The nanobody covered a surface of an RNase H type-1 domain-containing protein from Gossypium (cotton) where a strand lies beside a helix. The strand offered exposed backbone and an acidic side chain, and the helix a largely hydrophobic face with an acid of its own. All structures and binding outcomes described here were computed rather than measured.

Target sequence, possibly one domain of the protein: MSSKWLPPERAVVKINFDATFKQNLHQSCSSFVIRNDLGLVMGSGLILNSNVADAFSSEALACLQTLTFAKEMGLS

Starting nanobody: QVQLVESGGGLVQPGGSLRLSCAASGITFSSYSMGWYRQAPGKQRELVARSLSSGRTNYADSVKGRFTISRDNDKSTVYLQMNSLKPEDTAVYYCNIIAVDLRLGILFHSWGQGTQVTVSS

A model of the two together, with the target as the first chain:
């Protein structure tokens, strides 16, 4: 038997995303963490990326991956 | 829509200092990364400094030790303190934001209109 989970009417979460970019390799590593209003981690991730053009692209990609993860968790 | 308001540019002599500021307004962000790029005439736009969502900072090698980026999260504002300015720092400096709003389910980015920094005797 599974419990029915309902999203909170006011989702108060804090999100951090970060990217490290290696220009000579056209690679980046995206990282992110999502915490609730009590500071407890609700989810986190690390993603290696290839074929990344520049530092701006690496940041945008990390942000997009974080949003995608949050949507999969039902936070948006 | 997000608006970026840049200020602090101008004309300064070599060895001088300027402080740029960039405020983001229009919406409340769940998370954001902000920073500065610059473009000199005839050159491609290049990263100068970035304050990442995690609190980590990233600098171009050409400005390390001379420029310091900082942010005020309460005001959604970043600052670029530019010390020991050189003629090669002459460029239009652009503020940039990359942000997510979870309530709207969107990612967005925006560029400021730019502020001129000229280092000349």
């Amino acid at each position: 038997m599974s419990s029915k989970w309902l999203p909170p009417e006011r989702a108060v979460v804090k999100i951090n995303f970060d990217a490290t970019f290696k220009q000579n390799l056209h690679q980046s590593c995206s990282s992110f963490v999502i915490r609730n209003d009590l500071g407890l981690v609700m989810g986190s991730g690390l993603i290696l990326n290839s074929n990344v053009a520049d530092a701006f692209s690496s940041e945008a990609l990390a942000c997009l991956q974080t949003l995608t993860f949050a949507k999969e968790m039902g936070l948006s | 829509q997000v608006q970026l308001v840049e200020s602090g540019g101008g004309l300064v002599q070599p060895g001088g200092s300027l402080r740029l500021s960039c405020a983001a307004s229009g919406i409340t962000f769940s998370s954001y990364s902000m920073g500065w790029y610059r473009q000199a005439p005839g050159k491609q736009r290049e990263l100068v400094a970035r304050s990442l969502s995690s609190g980590r900072t990233n600098y171009a090698d050409s400005v390390k030790g001379r420029f310091t980026i900082s942010r005020d999260n309460d005001k959604s504002t970043v600052y670029l303190q530019m010390n020991s300015l050189k003629p090669e720092d002459t460029a239009v400096y652009y503020c940039n934001i990359i942000a997510v709003d979870l309530r709207l389910g969107i990612l967005f980015h925006s560029w400021g209109q730019g502020t001129q920094v000229t280092v000349s005797s």

Numbering is sequential along each chain, without an antibody scheme. Initially, the binder's CDR1 and CDR2 met the target's strand at I15–D18, while CDR3 lay along the helix from F56 to K71. Each variant was built on and compared with the current lead, at first the starting design.

The first variant, S53H, replaced a CDR2 serine that packed against the target's F17 and hydrogen-bonded to its backbone. Per the model, it probably impaired recognition severely. No reliable pose emerged, suggesting that an imidazole ring could not fit so close to the strand.

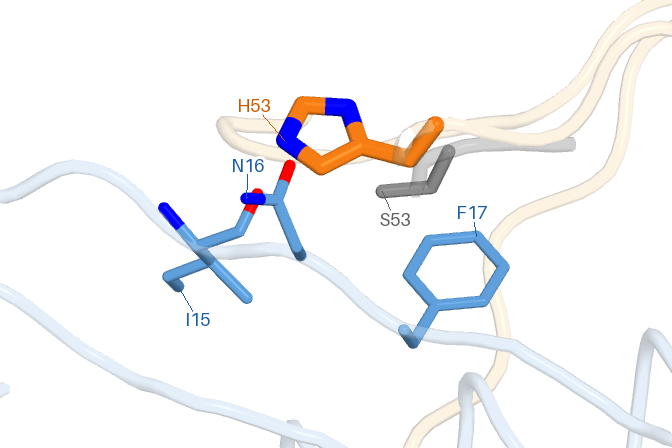
S53H laid onto the earlier pose near target I15, N16 and F17, with the old side chain gray, the new one orange and target residues blue. Dashes in these pictures mark polar contacts in a single prediction; the text goes by what most predictions agree on, which may be fewer bonds.

In S30T/N96Y/I106G, the CDR1 serine had grazed the target's I15, while the CDR3 asparagine had packed on F56 and the isoleucine had brushed L67. Predicted affinity improved greatly, and this became the current lead. T30 now packed on I15, and Y96 lay against F56 and E59, hydrogen-bonding to the latter; G106 remained peripheral. Tyrosine plausibly suited adjacent aromatic and acidic partners, although no mutation could be credited alone.

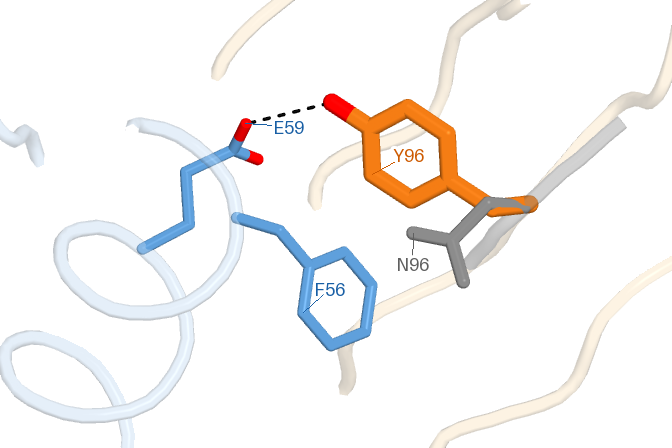
N96Y beside target F56 and E59.

L52K changed a CDR2 leucine that, in this lead, rested on the target's E59. The variant outperformed the lead in modelled binding and replaced it. K52 formed a salt bridge with the target's D18, which lost its bonds to the binder's S54 and R56. A cation probably suited this acidic patch better than a hydrocarbon.

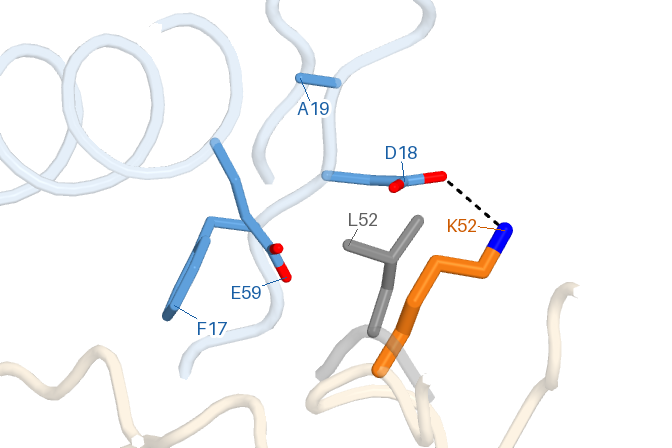
L52K among target F17, D18, A19 and E59.

A99G removed a CDR3 methyl group that only skimmed the target's C63. The model indicated much poorer recognition. Glycine made marginal contact, and the neighbouring I98 lost its packing on the target's F17 and F56. The alanine may have mattered chiefly by restraining the loop.

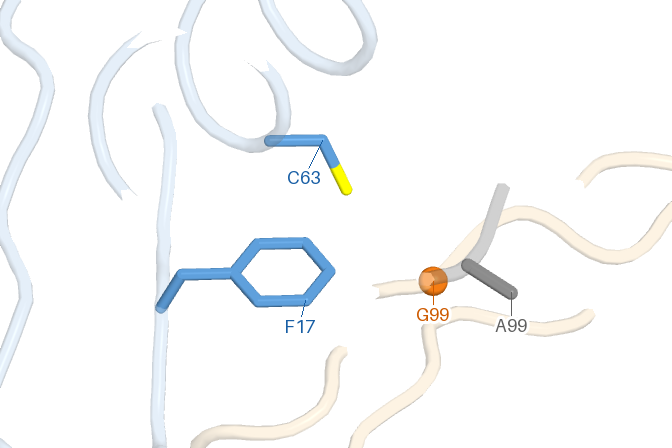
A99G near target F17 and C63.

V100T introduced a hydroxyl into a CDR3 side chain that lay on the target's C63 and L67. Computed affinity worsened. Threonine kept C63 but lost L67, consistent with a polar group being unwelcome on this hydrophobic face despite the similar shape.

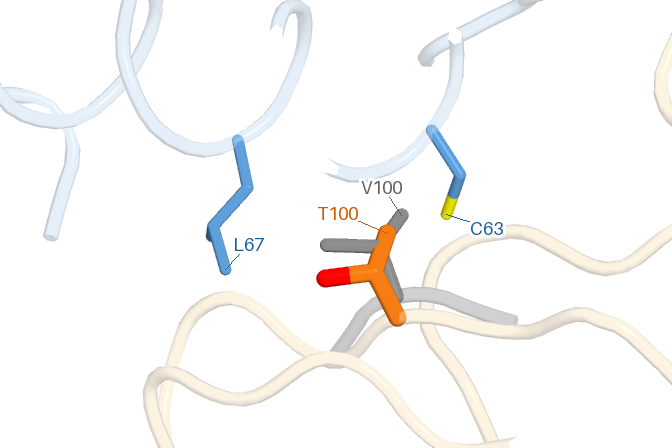
V100T against target C63 and L67.

G105A altered a CDR3 glycine whose backbone hydrogen-bonded to the target's K71. Predicted binding paralleled that of the lead, which was retained. Alanine lost the bond and only brushed L67 and S76, so the bond appeared dispensable.

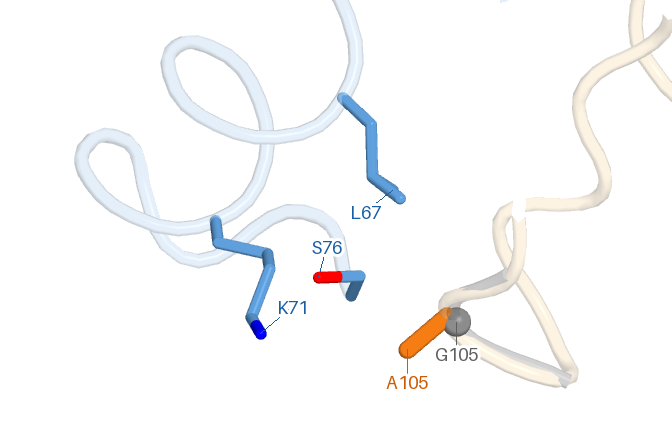
G105A near target L67, K71 and S76.

I98K/L107M changed two CDR3 residues: the isoleucine had touched the target's F17, F56, E59, A60 and C63, and the leucine C63 and L64. Per the model, recognition probably suffered badly, and no dependable pose was found. Burying a charge at position 98 was the likelier cause, though the mutations were not separated.

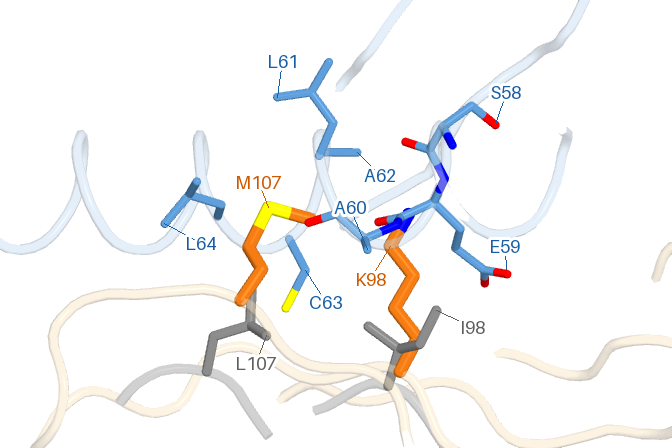
I98K/L107M laid onto the earlier pose, beside target residues S58 to L64.

R103Q replaced a CDR3 arginine that lay against the target's R10 and made a backbone hydrogen bond with it. Expected affinity was maintained, and the lead stood. Glutamine held no lasting contact; relief of the repulsion between arginines may have offset the lost interactions.

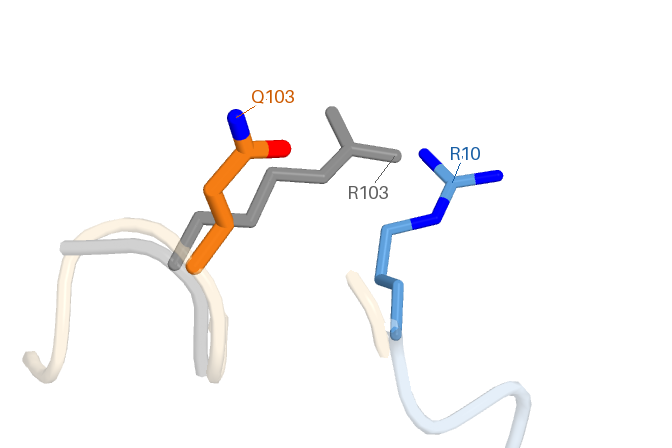
R103Q near target R10.

T30S/S53V/S54V altered binder residues that had packed on the target's I15, F17 and N16, respectively. Its modelled binding fell far below the lead's. V54 still met N16, but S30 scarcely reached I15 and V53 disengaged. Valine's lack of a hydroxyl at position 53 may have contributed, alongside the other changes.

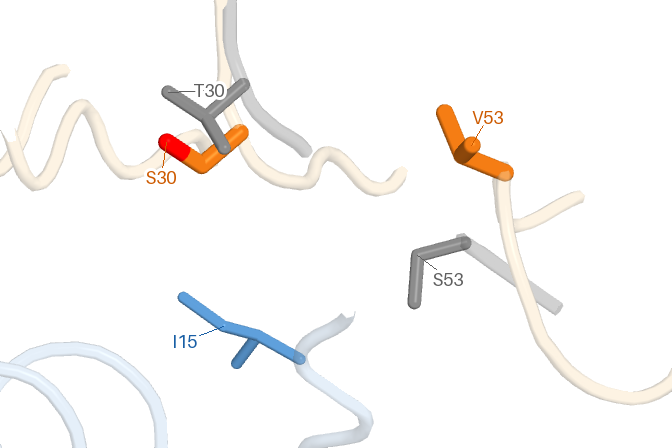
S53V and T30S near target I15, with the old binder laid onto the new pose.

I98L exchanged the isoleucine spanning the target's strand and helix for its isomer. The model pointed to impaired recognition. Leucine retained F56, E59 and A60 but lost F17 and C63, implying that the position of the branch mattered as well as hydrophobicity.

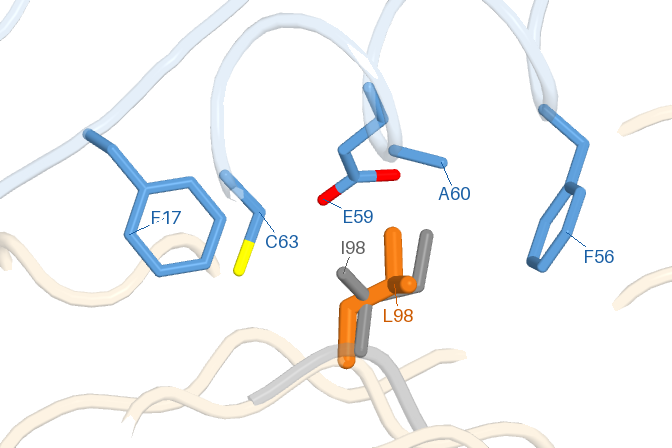
I98L among target F17, F56, E59, A60 and C63.

R103K/L107G changed the CDR3 arginine beside the target's R10 and the leucine on C63 and L64. Predicted affinity dropped sharply. K103 had no stable partner, G107 merely grazed L67, and the binder's V100 left C63. Since R103Q had been tolerated, the missing side chain at 107 was the more probable cause.

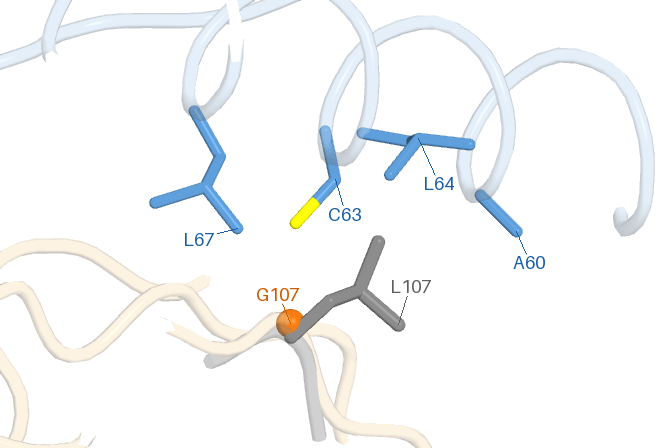
L107G opposite target A60, C63, L64 and L67.

L102H replaced a CDR3 leucine nestled among the target's I15, A70 and S76. The variant underperformed the lead by a wide margin in computed binding. Histidine made no persistent contact, and the binder's T30 and S31 lost packing on the strand. This niche apparently favored an aliphatic group over a polar ring.

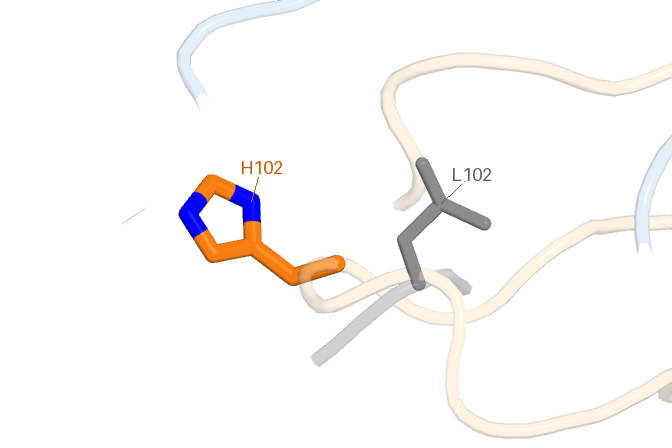
L102H with the old binder laid onto the new pose and no target residue close enough to be drawn.

I98Y/L104F/L107I changed the central CDR3 isoleucine, a leucine grazing the target's R10, and the leucine on C63 and L64. Per the model, recognition was probably much weaker. Y98 lost F17 and E59 and F104 found no steady partner, although I107 added L67. A poor fit of tyrosine would agree with the other results at position 98, but was not isolated.

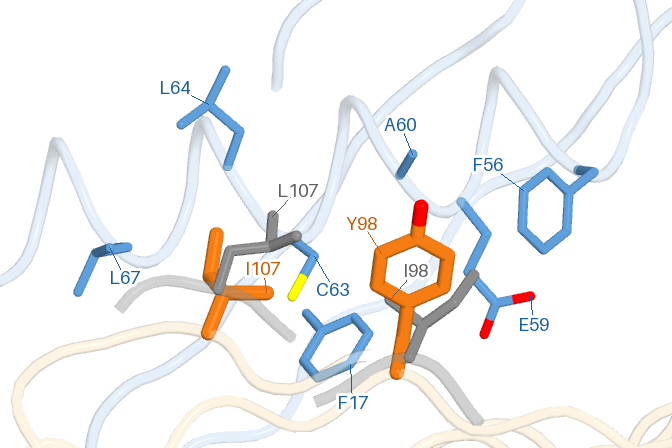
I98Y and L107I among target F17, F56, E59, A60, C63, L64 and L67.

In S31F/Y96N, the CDR1 serine had packed on the target's I15 and F17 and hydrogen-bonded to the I15 backbone, while the tyrosine had engaged F56 and E59. Expected affinity worsened greatly, with no credible pose. Because the starting design had docked with N96, crowding of the strand by F31 seemed the stronger suspect.

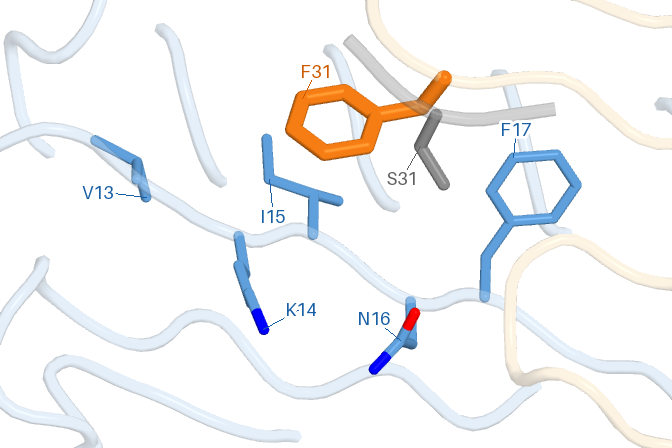
S31F beside target residues V13 to F17.

S33H/S53E replaced two binder serines that both packed on the target's F17, with S33 hydrogen-bonded to E59 and S53 to the F17 backbone. Modelled binding was far inferior to the lead's. H33 kept its partners and gained a bond to the F17 backbone, whereas E53 only skirted K14–N16. The loss of serine at 53 again offered a plausible explanation.

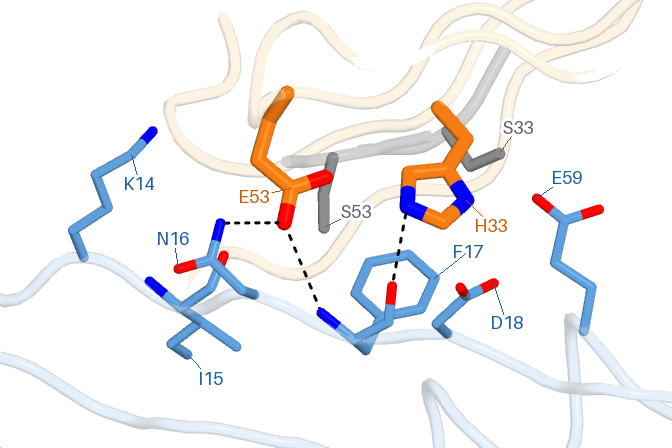
S33H/S53E near target residues K14 to D18 and E59.

R50K/L107H changed a CDR2 arginine that formed salt bridges with the target's D18 and E59 and bonded to the A19 backbone, together with the CDR3 leucine on C63 and L64. The model indicated enhanced recognition, and the variant became the current lead. K50 bridged only to E59, H107 packed on L64 and L67, and the binder's Y96 lost its bond to E59. These contacts did not readily explain the gain or assign it to either mutation.

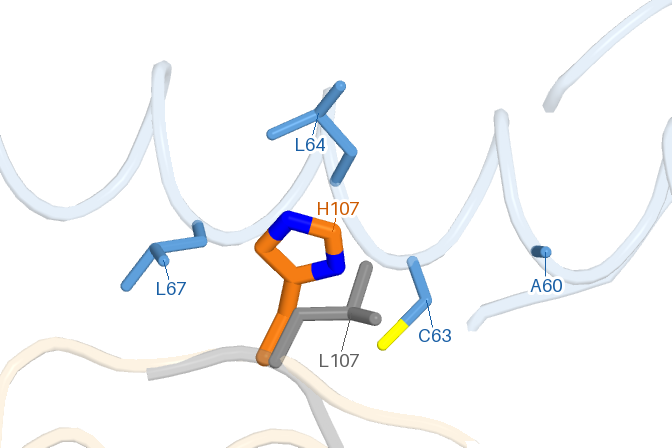
L107H opposite target A60, C63, L64 and L67.

S33G removed the CDR1 side chain that touched the target's F17 and hydrogen-bonded to E59. Predicted affinity declined steeply. Glycine lost both contacts, and the binder's S31 and I98 lost packing on F17 and F56, respectively, although Y96 regained its bond to E59. The serine probably helped seat the binder between strand and helix.

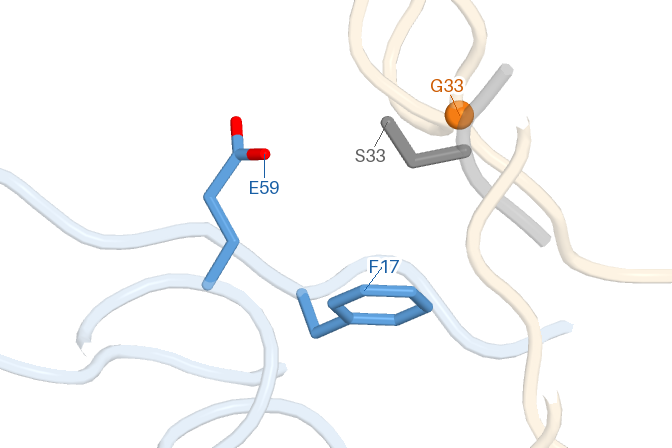
S33G near target F17 and E59.

The best design therefore carried S30T/R50K/L52K/N96Y/I106G/L107H. Its interface was modelled with confidence, and its predicted binding far exceeded that of the starting nanobody.

Final nanobody: QVQLVESGGGLVQPGGSLRLSCAASGITFTSYSMGWYRQAPGKQRELVAKSKSSGRTNYADSVKGRFTISRDNDKSTVYLQMNSLKPEDTAVYYCYIIAVDLRLGGHFHSWGQGTQVTVSS

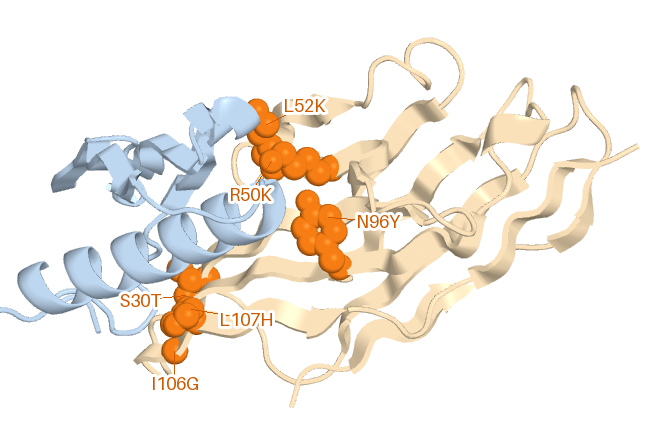
The final complex, with the target pale blue, the binder pale orange and side chains differing from the start shown as orange spheres.

Overall, the predictions favored small polar binder residues along the target's I15–F17 strand, namely serines at 31, 33 and 53, with threonine at 30 in the best design. Lysines at 50 and 52 complemented the target's E59 and D18, and aromatic residues at 37, 96, 109 and 111 surrounded its F56. In CDR3, the model preferred isoleucine at 98, alanine at 99, valine at 100 and leucine at 102, while histidine at 107 could cover the target's L64 and L67. Positions 103 and 105 tolerated the single mutations tried. The predictions argued against bulk at 31 or 53, glycine at 33, 99 or probably 107, polar groups at 100 or 102, and even a conservative replacement of I98.